# Refining a nanobody against a bacterial GIY-YIG protein

The starting design was a 125-residue nanobody (VHH) directed at a bacterial GIY-YIG domain-containing protein. All structures and binding effects described here were computed, and none was measured.

Target sequence: MKSPCVYILSSKTKVLYIGVTSDLEARLWQHKQKKIPGFTTKYDITTLVHLELLPDMMQAIAREKQLKGWVRAKKIALILEHNPHWEDLSESWYRNSIIIPRDPSTSSG

Starting nanobody: QVQLVESGGGVVQPGRSLRLSCAASGSTSLIFEMGWYRQAPGKQRELVASINTLFSRTNYADSVKGRFTISRDNSKNTMYLQMNSLKPEDTAVYYCYASATDRVLGPGSEVYDYWGQGTQVTVSS

Here is the predicted structure of the unmutated complex.
Amino acid sequence: MKSPCVYILSSKTKVLYIGVTSDLEARLWQHKQKKIPGFTTKYDITTLVHLELLPDMMQAIAREKQLKGWVRAKKIALILEHNPHWEDLSESWYRNSIIIPRDPSTSSG
Amino acid sequence: QVQLVESGGGVVQPGRSLRLSCAASGSTSLIFEMGWYRQAPGKQRELVASINTLFSRTNYADSVKGRFTISRDNSKNTMYLQMNSLKPEDTAVYYCYASATDRVLGPGSEVYDYWGQGTQVTVSS
């Protein structure tokens, strides 16, 4: 299943990079191995701090363009709304949300 | 928004195999996790296996490790549970589940769970 998404990466000093992909795992691996030339390699921007899933790549690209037009303060506010502790979502999300069993009697669609 | 349909359950002898299928439809691009729970009569339901759809990471209950394998076919929005070396203790109703979000995925995000109707697996002589 391809997963169109828009993501924000952060450096240790909170320099931000906004990207779009349909294969998040492969793209994050490329960023962490510094195999994508340019801005993120120059500033060591590898921490996944924001993630949005979209229905298709057209919508993901449109959202990416929208976010790139925002001032820094607005981007930070968006990140903090859903990730108040600036966690690496590729690491902490795995440890907390995927392993915890869910009760079918308390969730239904 | 998401509908799940299981198939592949049945009655089999110990030591045999079954493959369960779960077809997902609707807003499937928003799913970040899928998997299987099971519930035997008089027991609490338990996680059997799960897969993260973004990072392709799997998790298995200890009781099924080495015997069961979860996998996906992205072209068909279908998830499978291959169940080998079945034992009478595996007898249960098996439920497919999926977890999805509205858009943003992170610690503070709303998560919505979706469940299938269940398929019976019976392992007996």
């Amino acid at each position: 299943m391809k997963s169109p998404c828009v993501y924000i990466l952060s450096s240790k000093t909170k320099v931000l990079y906004i990207g779009v992909t349909s294969d998040l795992e492969a793209r994050l691996w490329q960023h962490k191995q510094k195999k994508i030339p340019g801005f993120t390699t120059k500033y060591d921007i590898t921490t996944l701090v924001h993630l949005e899933l979209l229905p298709d790549m057209m919508q993901a690209i449109a959202r990416e363009k929208q976010l790139k037009g925002w001032v820094r303060a607005k981007k930070i506010a968006l990140i903090l709304e859903h990730n108040p502790h600036w966690e690496d979502l590729s690491e902490s999300w795995y440890r907390n949300s995927i392993i915890i069993p869910r009760d079918p009697s308390t969730s239904s669609g | 928004q998401v509908q799940l349909v299981e198939s592949g359950g049945g009655v089999v002898q110990p030591g045999r195999s079954l493959r369960l299928s779960c077809a997902a439809s609707g807003s499937t691009s928003l799913i970040f996790e899928m998997g299987w729970y099971r519930q035997a009569p008089g027991k609490q339901r338990e996680l059997v296996a799960s897969i993260n759809t973004l990072f392709s990471r799997t998790n298995y209950a200890d009781s099924v490790k080495g015997r069961f394998t979860i996998s996906r076919d992205n072209s068909k929005n279908t998830m499978y549970l291959q169940m080998n070396s079945l034992k009478p203790e595996d007898t249960a109703v098996y439920y497919c589940y999926a977890s999805a979000t509205d858009r943003v995925l992170g610690p503070g995000s709303e998560v919505y769970d979706y469940w299938g109707q269940g398929t019976q697996v019976t392992v007996s002589s």

Residues are numbered sequentially along each chain, not by an antibody scheme.

The nanobody's CDR3 lay along a target strand, with Arg103 and Leu105 forming backbone hydrogen bonds to target Leu53 and Leu51. Arg103 also made a salt bridge with target Glu52. In CDR2, Phe55 rested among target residues including Leu24, Leu28 and Trp93, while CDR1 reached target Met1, Leu53 and Pro55.

Each candidate was built on the incumbent, the best design up to that point, and compared with it. Every change was made in the binder.

## Candidate 1

The change p.Phe32Ser replaced a CDR1 ring that only grazed target Leu53. Compared with the incumbent, it was predicted to reduce affinity greatly and was discarded. No reliable binding arrangement emerged. So faint a contact does not explain the loss, though the ring may have supported the binder's own loops.

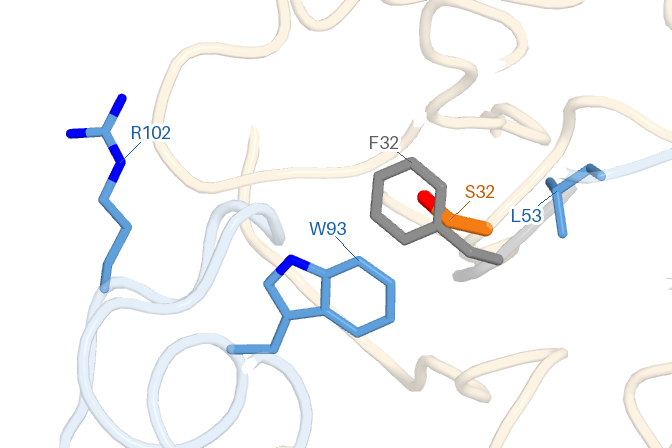
Position 32 with p.Phe32Ser near target Leu53, Trp93 and Arg102, with the old side chain gray, the new one orange and target residues blue. In every panel, a dashed line is a polar contact in that particular model; the text counts only contacts that most of the models share.

## Candidate 2

In CDR3, p.Leu105Phe altered a residue that touched target Leu51 and Trp93 and bonded to the Leu51 backbone. The predicted binding verdict was neutral, so the incumbent stayed. Phenylalanine kept those interactions, suggesting room for another large hydrophobic group. The binder repositioned, gaining a salt bridge from Asp113 to target Arg95 but losing Asn74's hold on target Met1.

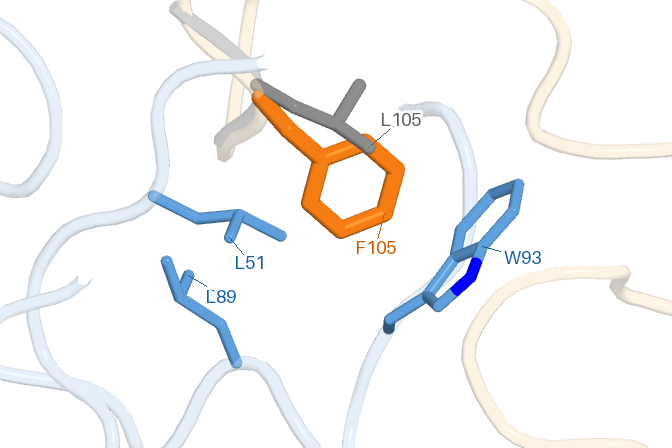
The change p.Leu105Phe beside target Leu51, Leu89 and Trp93.

## Candidate 3

The change p.Ser99Arg lengthened a CDR3 residue with no consistent target contact. Predicted binding improved, and this candidate became the incumbent. Arginine only brushed target Ile98, but the binder settled differently and its framework Trp115 met target Pro101. The benefit may therefore have been indirect, through a better fit against the target's C-terminal loop.

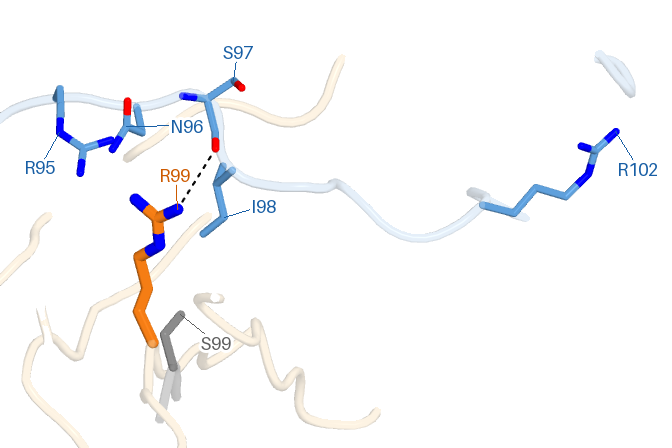
The change p.Ser99Arg with target Arg95, Asn96, Ser97, Ile98 and Arg102.

## Candidate 4

In CDR1, p.Leu30Ile swapped a residue resting against target Leu53 for its isomer. This was expected to lower affinity, and leucine was retained. Isoleucine touched target Leu53 and Pro55, and binder Thr53 gained a hydrogen bond to target Ser3. However, binder Ser29, Phe55 and Arg57 lost touch with target Pro55, Leu28 and Tyr94, respectively. Branching nearer the backbone may have nudged the binder into a poorer fit.

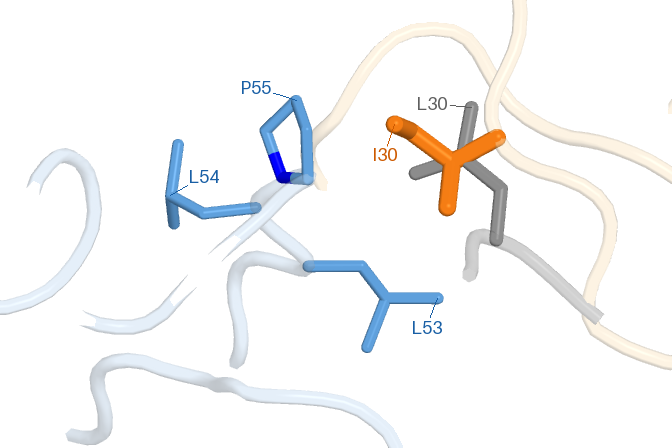
The change p.Leu30Ile beside target Leu53, Leu54 and Pro55.

## Candidate 5

This candidate combined p.Phe32Met, p.Gly106Leu and p.Pro107Ser. Phe32 had grazed target Leu53; in CDR3, Gly106 had skimmed target His82 and Leu89, and Pro107 had leaned on target Asn83 and Leu89. The variant was predicted to underperform the incumbent badly and was dropped. It had no dependable docked structure. Replacing neighboring glycine and proline residues could have reshaped CDR3, but no single change could be blamed.

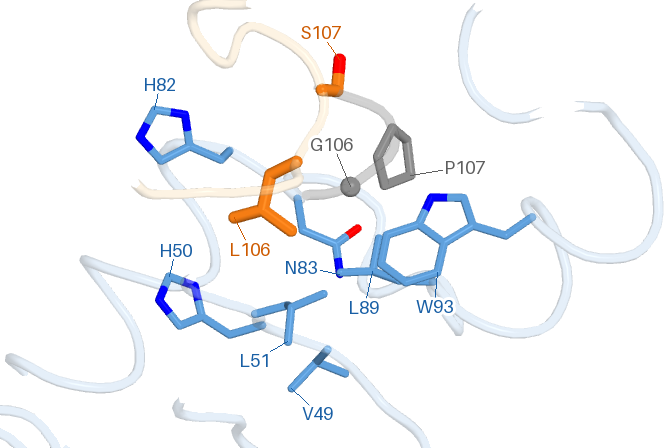
The changes p.Gly106Leu and p.Pro107Ser near target His82, Asn83 and Leu89.

## Candidate 6

Here p.Met34Trp, p.Val104Thr and p.Pro107Asp came together. Met34 in CDR1 had no regular target partner, CDR3's Val104 touched target His50, Glu52 and His82, and Pro107 touched target Asn83 and Leu89. The set was flagged as probably far looser than the incumbent and was rejected. Its placement on the target was unresolved. Added polarity in CDR3 or crowding by tryptophan within the binder could each have contributed.

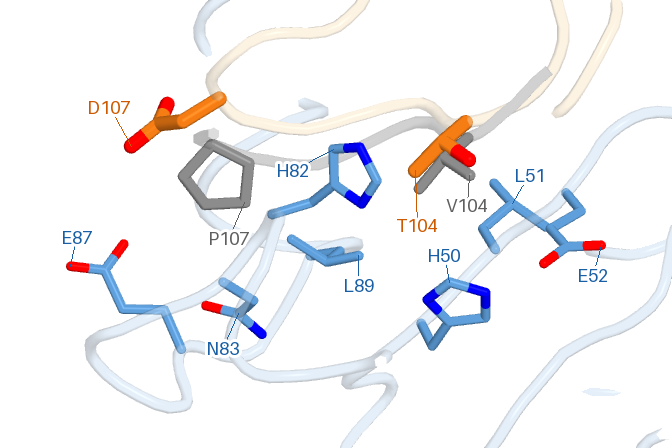
The changes p.Val104Thr and p.Pro107Asp near target His50, Glu52, His82, Asn83 and Leu89.

## Candidate 7

The change p.Gly106Asp added an acidic side chain where CDR3 had skimmed target His82 and Leu89. It was predicted to reduce affinity sharply, so glycine stayed. Aspartate touched target His82, and the displaced binder made new CDR1 contacts. Yet its Val104 left target His50, Pro107 left target Asn83, and Phe55 left target Glu25. The loop may have needed glycine's small size or backbone freedom.

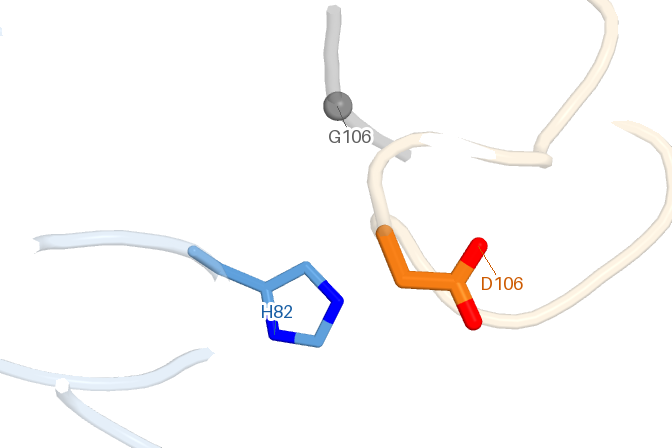
The change p.Gly106Asp at target His82, with the old binder superimposed on the new pose.

## Candidate 8

This candidate carried p.Phe55Tyr, p.Arg103Tyr and p.Val104Ser. Phe55 had contacted target Leu24, Glu25, Leu28, Ser90 and Trp93. Arg103 had paired with target Glu52 and the Leu53 backbone, though near the like-charged target Arg63. Val104 had touched target His50, Glu52 and His82.

The computed verdict was strongly unfavorable, and none was kept. No convincing complex was found. Removing the salt bridge was one plausible cause, untested on its own.

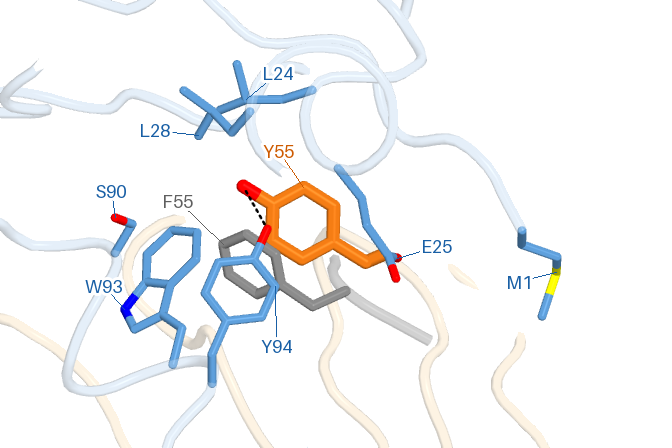
The change p.Phe55Tyr among target Leu24, Glu25, Leu28, Ser90, Trp93 and Tyr94.

## Candidate 9

This candidate carried p.Phe55Leu, p.Val104Tyr and p.Val111Thr. Phe55 had occupied the patch around target Leu24 and Trp93, Val104 had touched target His50, Glu52 and His82, and CDR3's Val111 had no lasting contact. Modelled binding improved, and all three entered the new incumbent.

Tyr104 kept valine's partners and added a hydrogen bond to target Arg63. Leu55 retained target Leu24, Ser90 and Trp93, while Thr111 stayed clear of the target. Binder Ser56 and Arg57 gained hydrogen bonds to target Glu25 and the Ser90 backbone, respectively. Tyrosine's reach and a closer approach by CDR2 may both have helped, but their shares could not be separated.

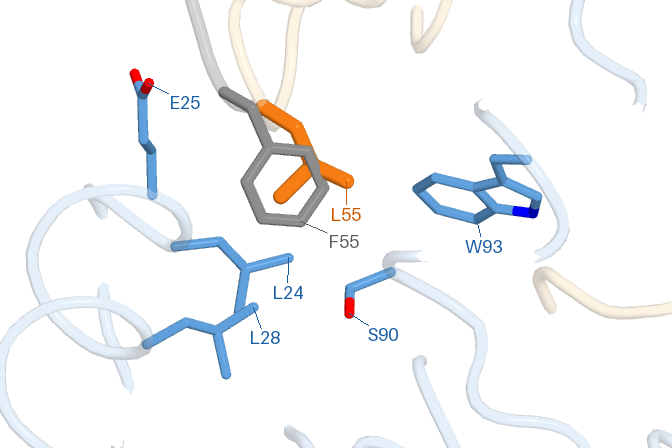
The change p.Phe55Leu among target Leu24, Glu25, Leu28, Ser90 and Trp93.

## Candidate 10

The changes were p.Ser29Trp, p.Phe32Pro and p.Leu105Pro. In CDR1, Ser29 had touched target Pro55 and Phe32 had grazed target Leu53, while Leu105 had engaged target Leu51 and Trp93. Together they were expected to lower affinity drastically and were abandoned. The binder found no credible position. Proline lacks the amide hydrogen used in strand pairing, which could matter at 105, although either CDR1 change might have sufficed.

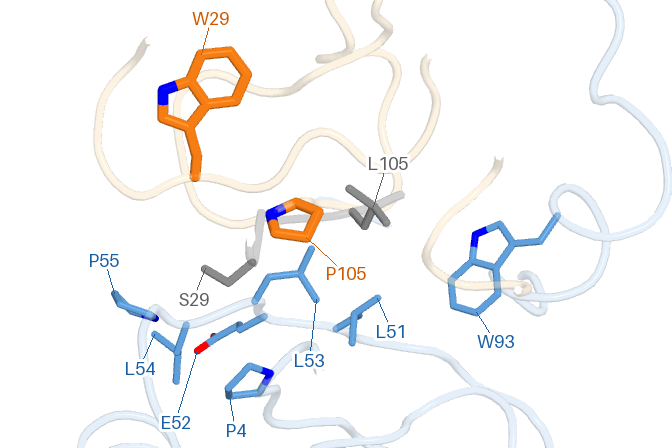
The changes p.Leu105Pro and p.Ser29Trp near target Leu51, Leu53, Pro55 and Trp93.

## Candidate 11

In CDR3, p.Thr101Val exchanged a hydroxyl for a methyl group on a residue touching target Leu53. This binder was predicted to outbind the incumbent and took its place. Valine kept the same partner, with no contacts gained or lost elsewhere. A fully nonpolar side chain of similar shape probably suited the leucine surface better.

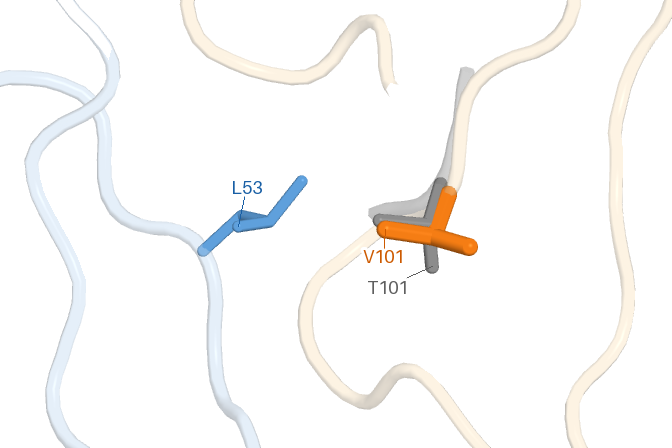
The change p.Thr101Val beside target Leu53.

## Candidate 12

This candidate combined p.Leu30Val, p.Ile31Ser and p.Tyr104Ser. Leu30 had rested on target Leu53 and Leu54, and Ile31 had brushed target Met1 and Leu53. Tyr104 had contacted target His50, Glu52, Leu78 and His82 and bonded to target Arg63. The set was flagged as probably much looser and was not adopted. No trustworthy arrangement remained, perhaps because side chains shrank in CDR1 and CDR3 at once.

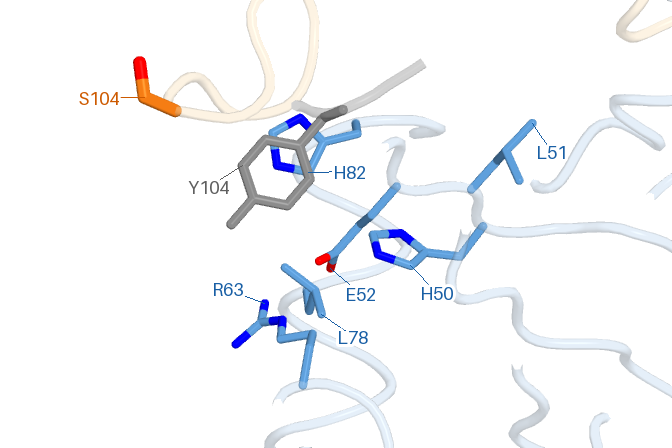
The change p.Tyr104Ser near target His50, Glu52, Arg63, Leu78 and His82, with the variant superimposed on the earlier pose.

## Candidate 13

Here p.Asn52Arg joined p.Tyr97Gly and p.Asp113Leu. Asn52 in CDR2 had touched target Trp93, whereas Tyr97 and Asp113 in CDR3 had no steady partners. The combination was predicted to reduce affinity severely, leaving the incumbent in place.

Arg52 met target Tyr94 instead, Leu113 grazed target Ile99 and Ile100, and Gly97 made no consistent contact. The binder moved, taking Leu30 from target Leu54 toward Leu24 and Trp93, and separating Tyr37 from target Pro101. Arginine's bulk or lost internal support from Tyr97 might have been responsible.

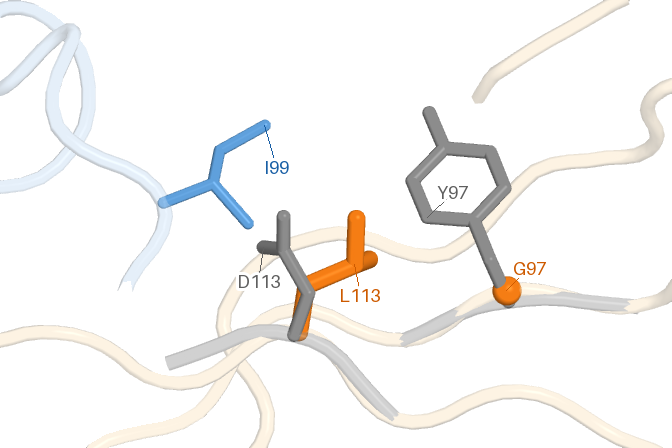
The changes p.Asp113Leu and p.Tyr97Gly with target Ile99, the old binder being superimposed on the new pose.

## Candidate 14

The change p.Tyr104Trp enlarged the ring that lay against target His50, Glu52, Leu78 and His82 and bonded to target Arg63. The predicted verdict was unfavorable, so tyrosine stayed. Tryptophan kept the packing but lost the hydrogen bond, and a new salt bridge from binder Asp113 to target Arg102 did not compensate. This suggested that tyrosine's hydroxyl mattered more than extra ring area.

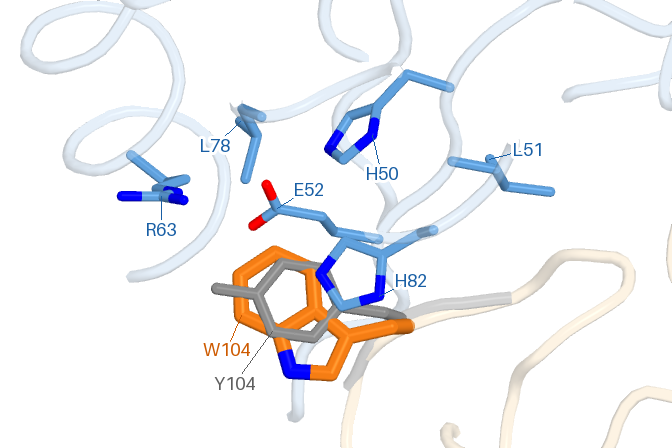
The change p.Tyr104Trp among target His50, Glu52, Arg63, Leu78 and His82.

## Candidate 15

In CDR2, p.Leu54Lys altered a residue that touched target Leu53 and Trp93 and bonded to the target Glu25 backbone. Predicted binding fell steeply, and leucine was kept. No well-defined complex resulted. Placing a charge against these hydrophobic residues was probably too costly.

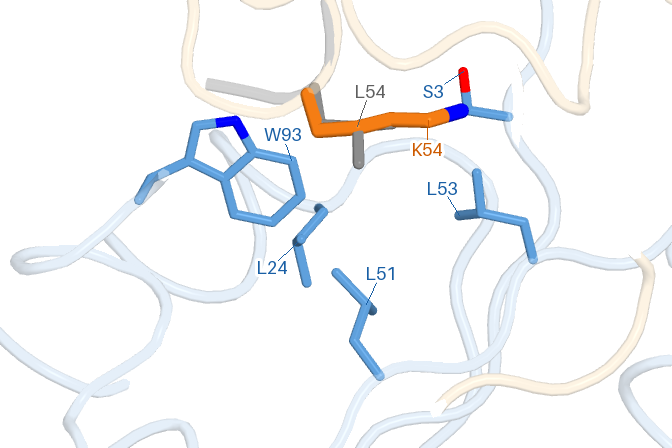
The change p.Leu54Lys near target Leu24, Leu51, Leu53 and Trp93, with the variant superimposed on the earlier pose.

## Candidate 16

This candidate carried p.Ser29Thr, p.Ser109Asn and p.Tyr112Arg. Ser29 had touched target Pro55; in CDR3, Ser109 had brushed target His82 and Tyr112 had no stable contact. The changes were expected to lower affinity greatly and were set aside. The binder could not be placed reliably, a result these modest contacts did not explain.

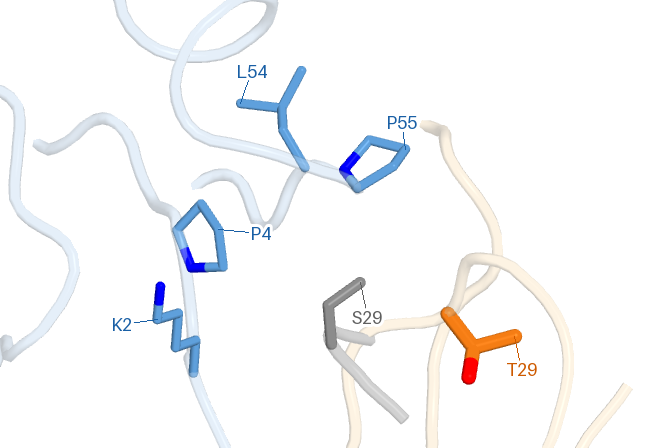
The change p.Ser29Thr near target Lys2, Pro4, Leu54 and Pro55, with the variant superimposed on the earlier pose.

## Candidate 17

The change p.Ser109Thr added a methyl group to the residue brushing target His82. The variant roughly matched the incumbent in predicted affinity and did not replace it. Threonine had no consistent target contact, and binder Arg45 lost touch with target Pro101. Position 109 seemed peripheral enough to accept a conservative swap.

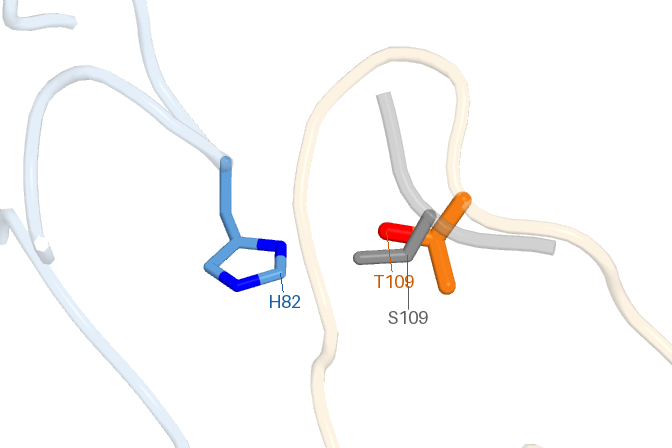
The change p.Ser109Thr near target His82.

## Candidate 18

The change p.Leu105Gly removed the side chain lying against target Leu51 and Trp93, at a position paired with the Leu51 backbone. It was flagged as probably far looser than the incumbent and was not kept. Glycine lost those interactions and only skimmed target Leu53. The binder moved, breaking Arg103's salt bridge to target Glu52. Since phenylalanine had been tolerated here, hydrophobic bulk probably held the strand pairing in place.

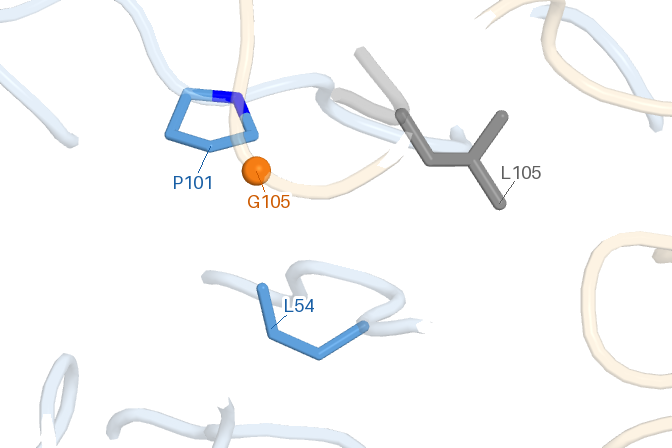
The change p.Leu105Gly with target Leu54 and Pro101, the old binder being superimposed on the new pose.

## The resulting design

Candidate 11 was the best overall, carrying p.Phe55Leu, p.Ser99Arg, p.Thr101Val, p.Val104Tyr and p.Val111Thr. It was predicted to bind far better than the starting design, although confidence in its modelled interface was only moderate.

Final nanobody: QVQLVESGGGVVQPGRSLRLSCAASGSTSLIFEMGWYRQAPGKQRELVASINTLLSRTNYADSVKGRFTISRDNSKNTMYLQMNSLKPEDTAVYYCYARAVDRYLGPGSETYDYWGQGTQVTVSS

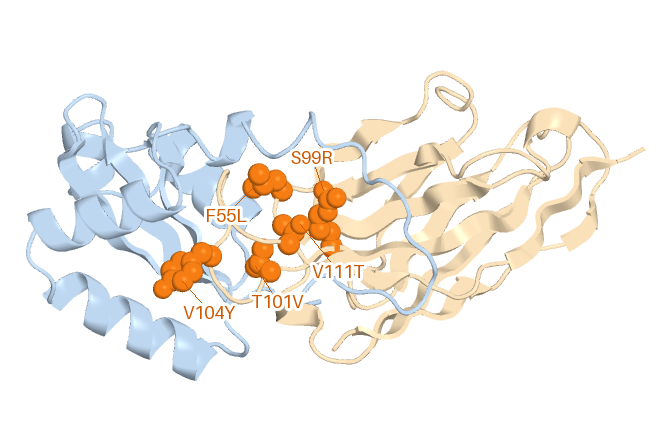
The whole final complex, with the target pale blue, the binder pale orange and side chains differing from the start as orange spheres.

## What the target wants from a binder

The predictions favored a CDR3 paired with the target's His50 to Leu53 strand, with binder Arg103 bridging to target Glu52. Binder position 105 needed a large hydrophobic side chain, leucine or phenylalanine, against target Leu51 and Trp93. At binder position 104, tyrosine, whose hydroxyl reached target Arg63, was preferred to tryptophan.

Around target Leu53, the predictions favored nonpolar binder residues: Val101, Leu30 and Leu54. Binder Arg99 was favored beside the target's C-terminal loop. Binder Leu55 fitted near target Leu24, with Ser56 and Arg57 supplying polar contacts, though its benefit was never isolated.

The binder changes to avoid were charge at 54 or 106, isoleucine at 30, and loss of bulk at 32 or 105. Phe32 and Gly106 appeared worth keeping despite initially faint contacts, and so did Pro107, although it was only ever replaced alongside other residues.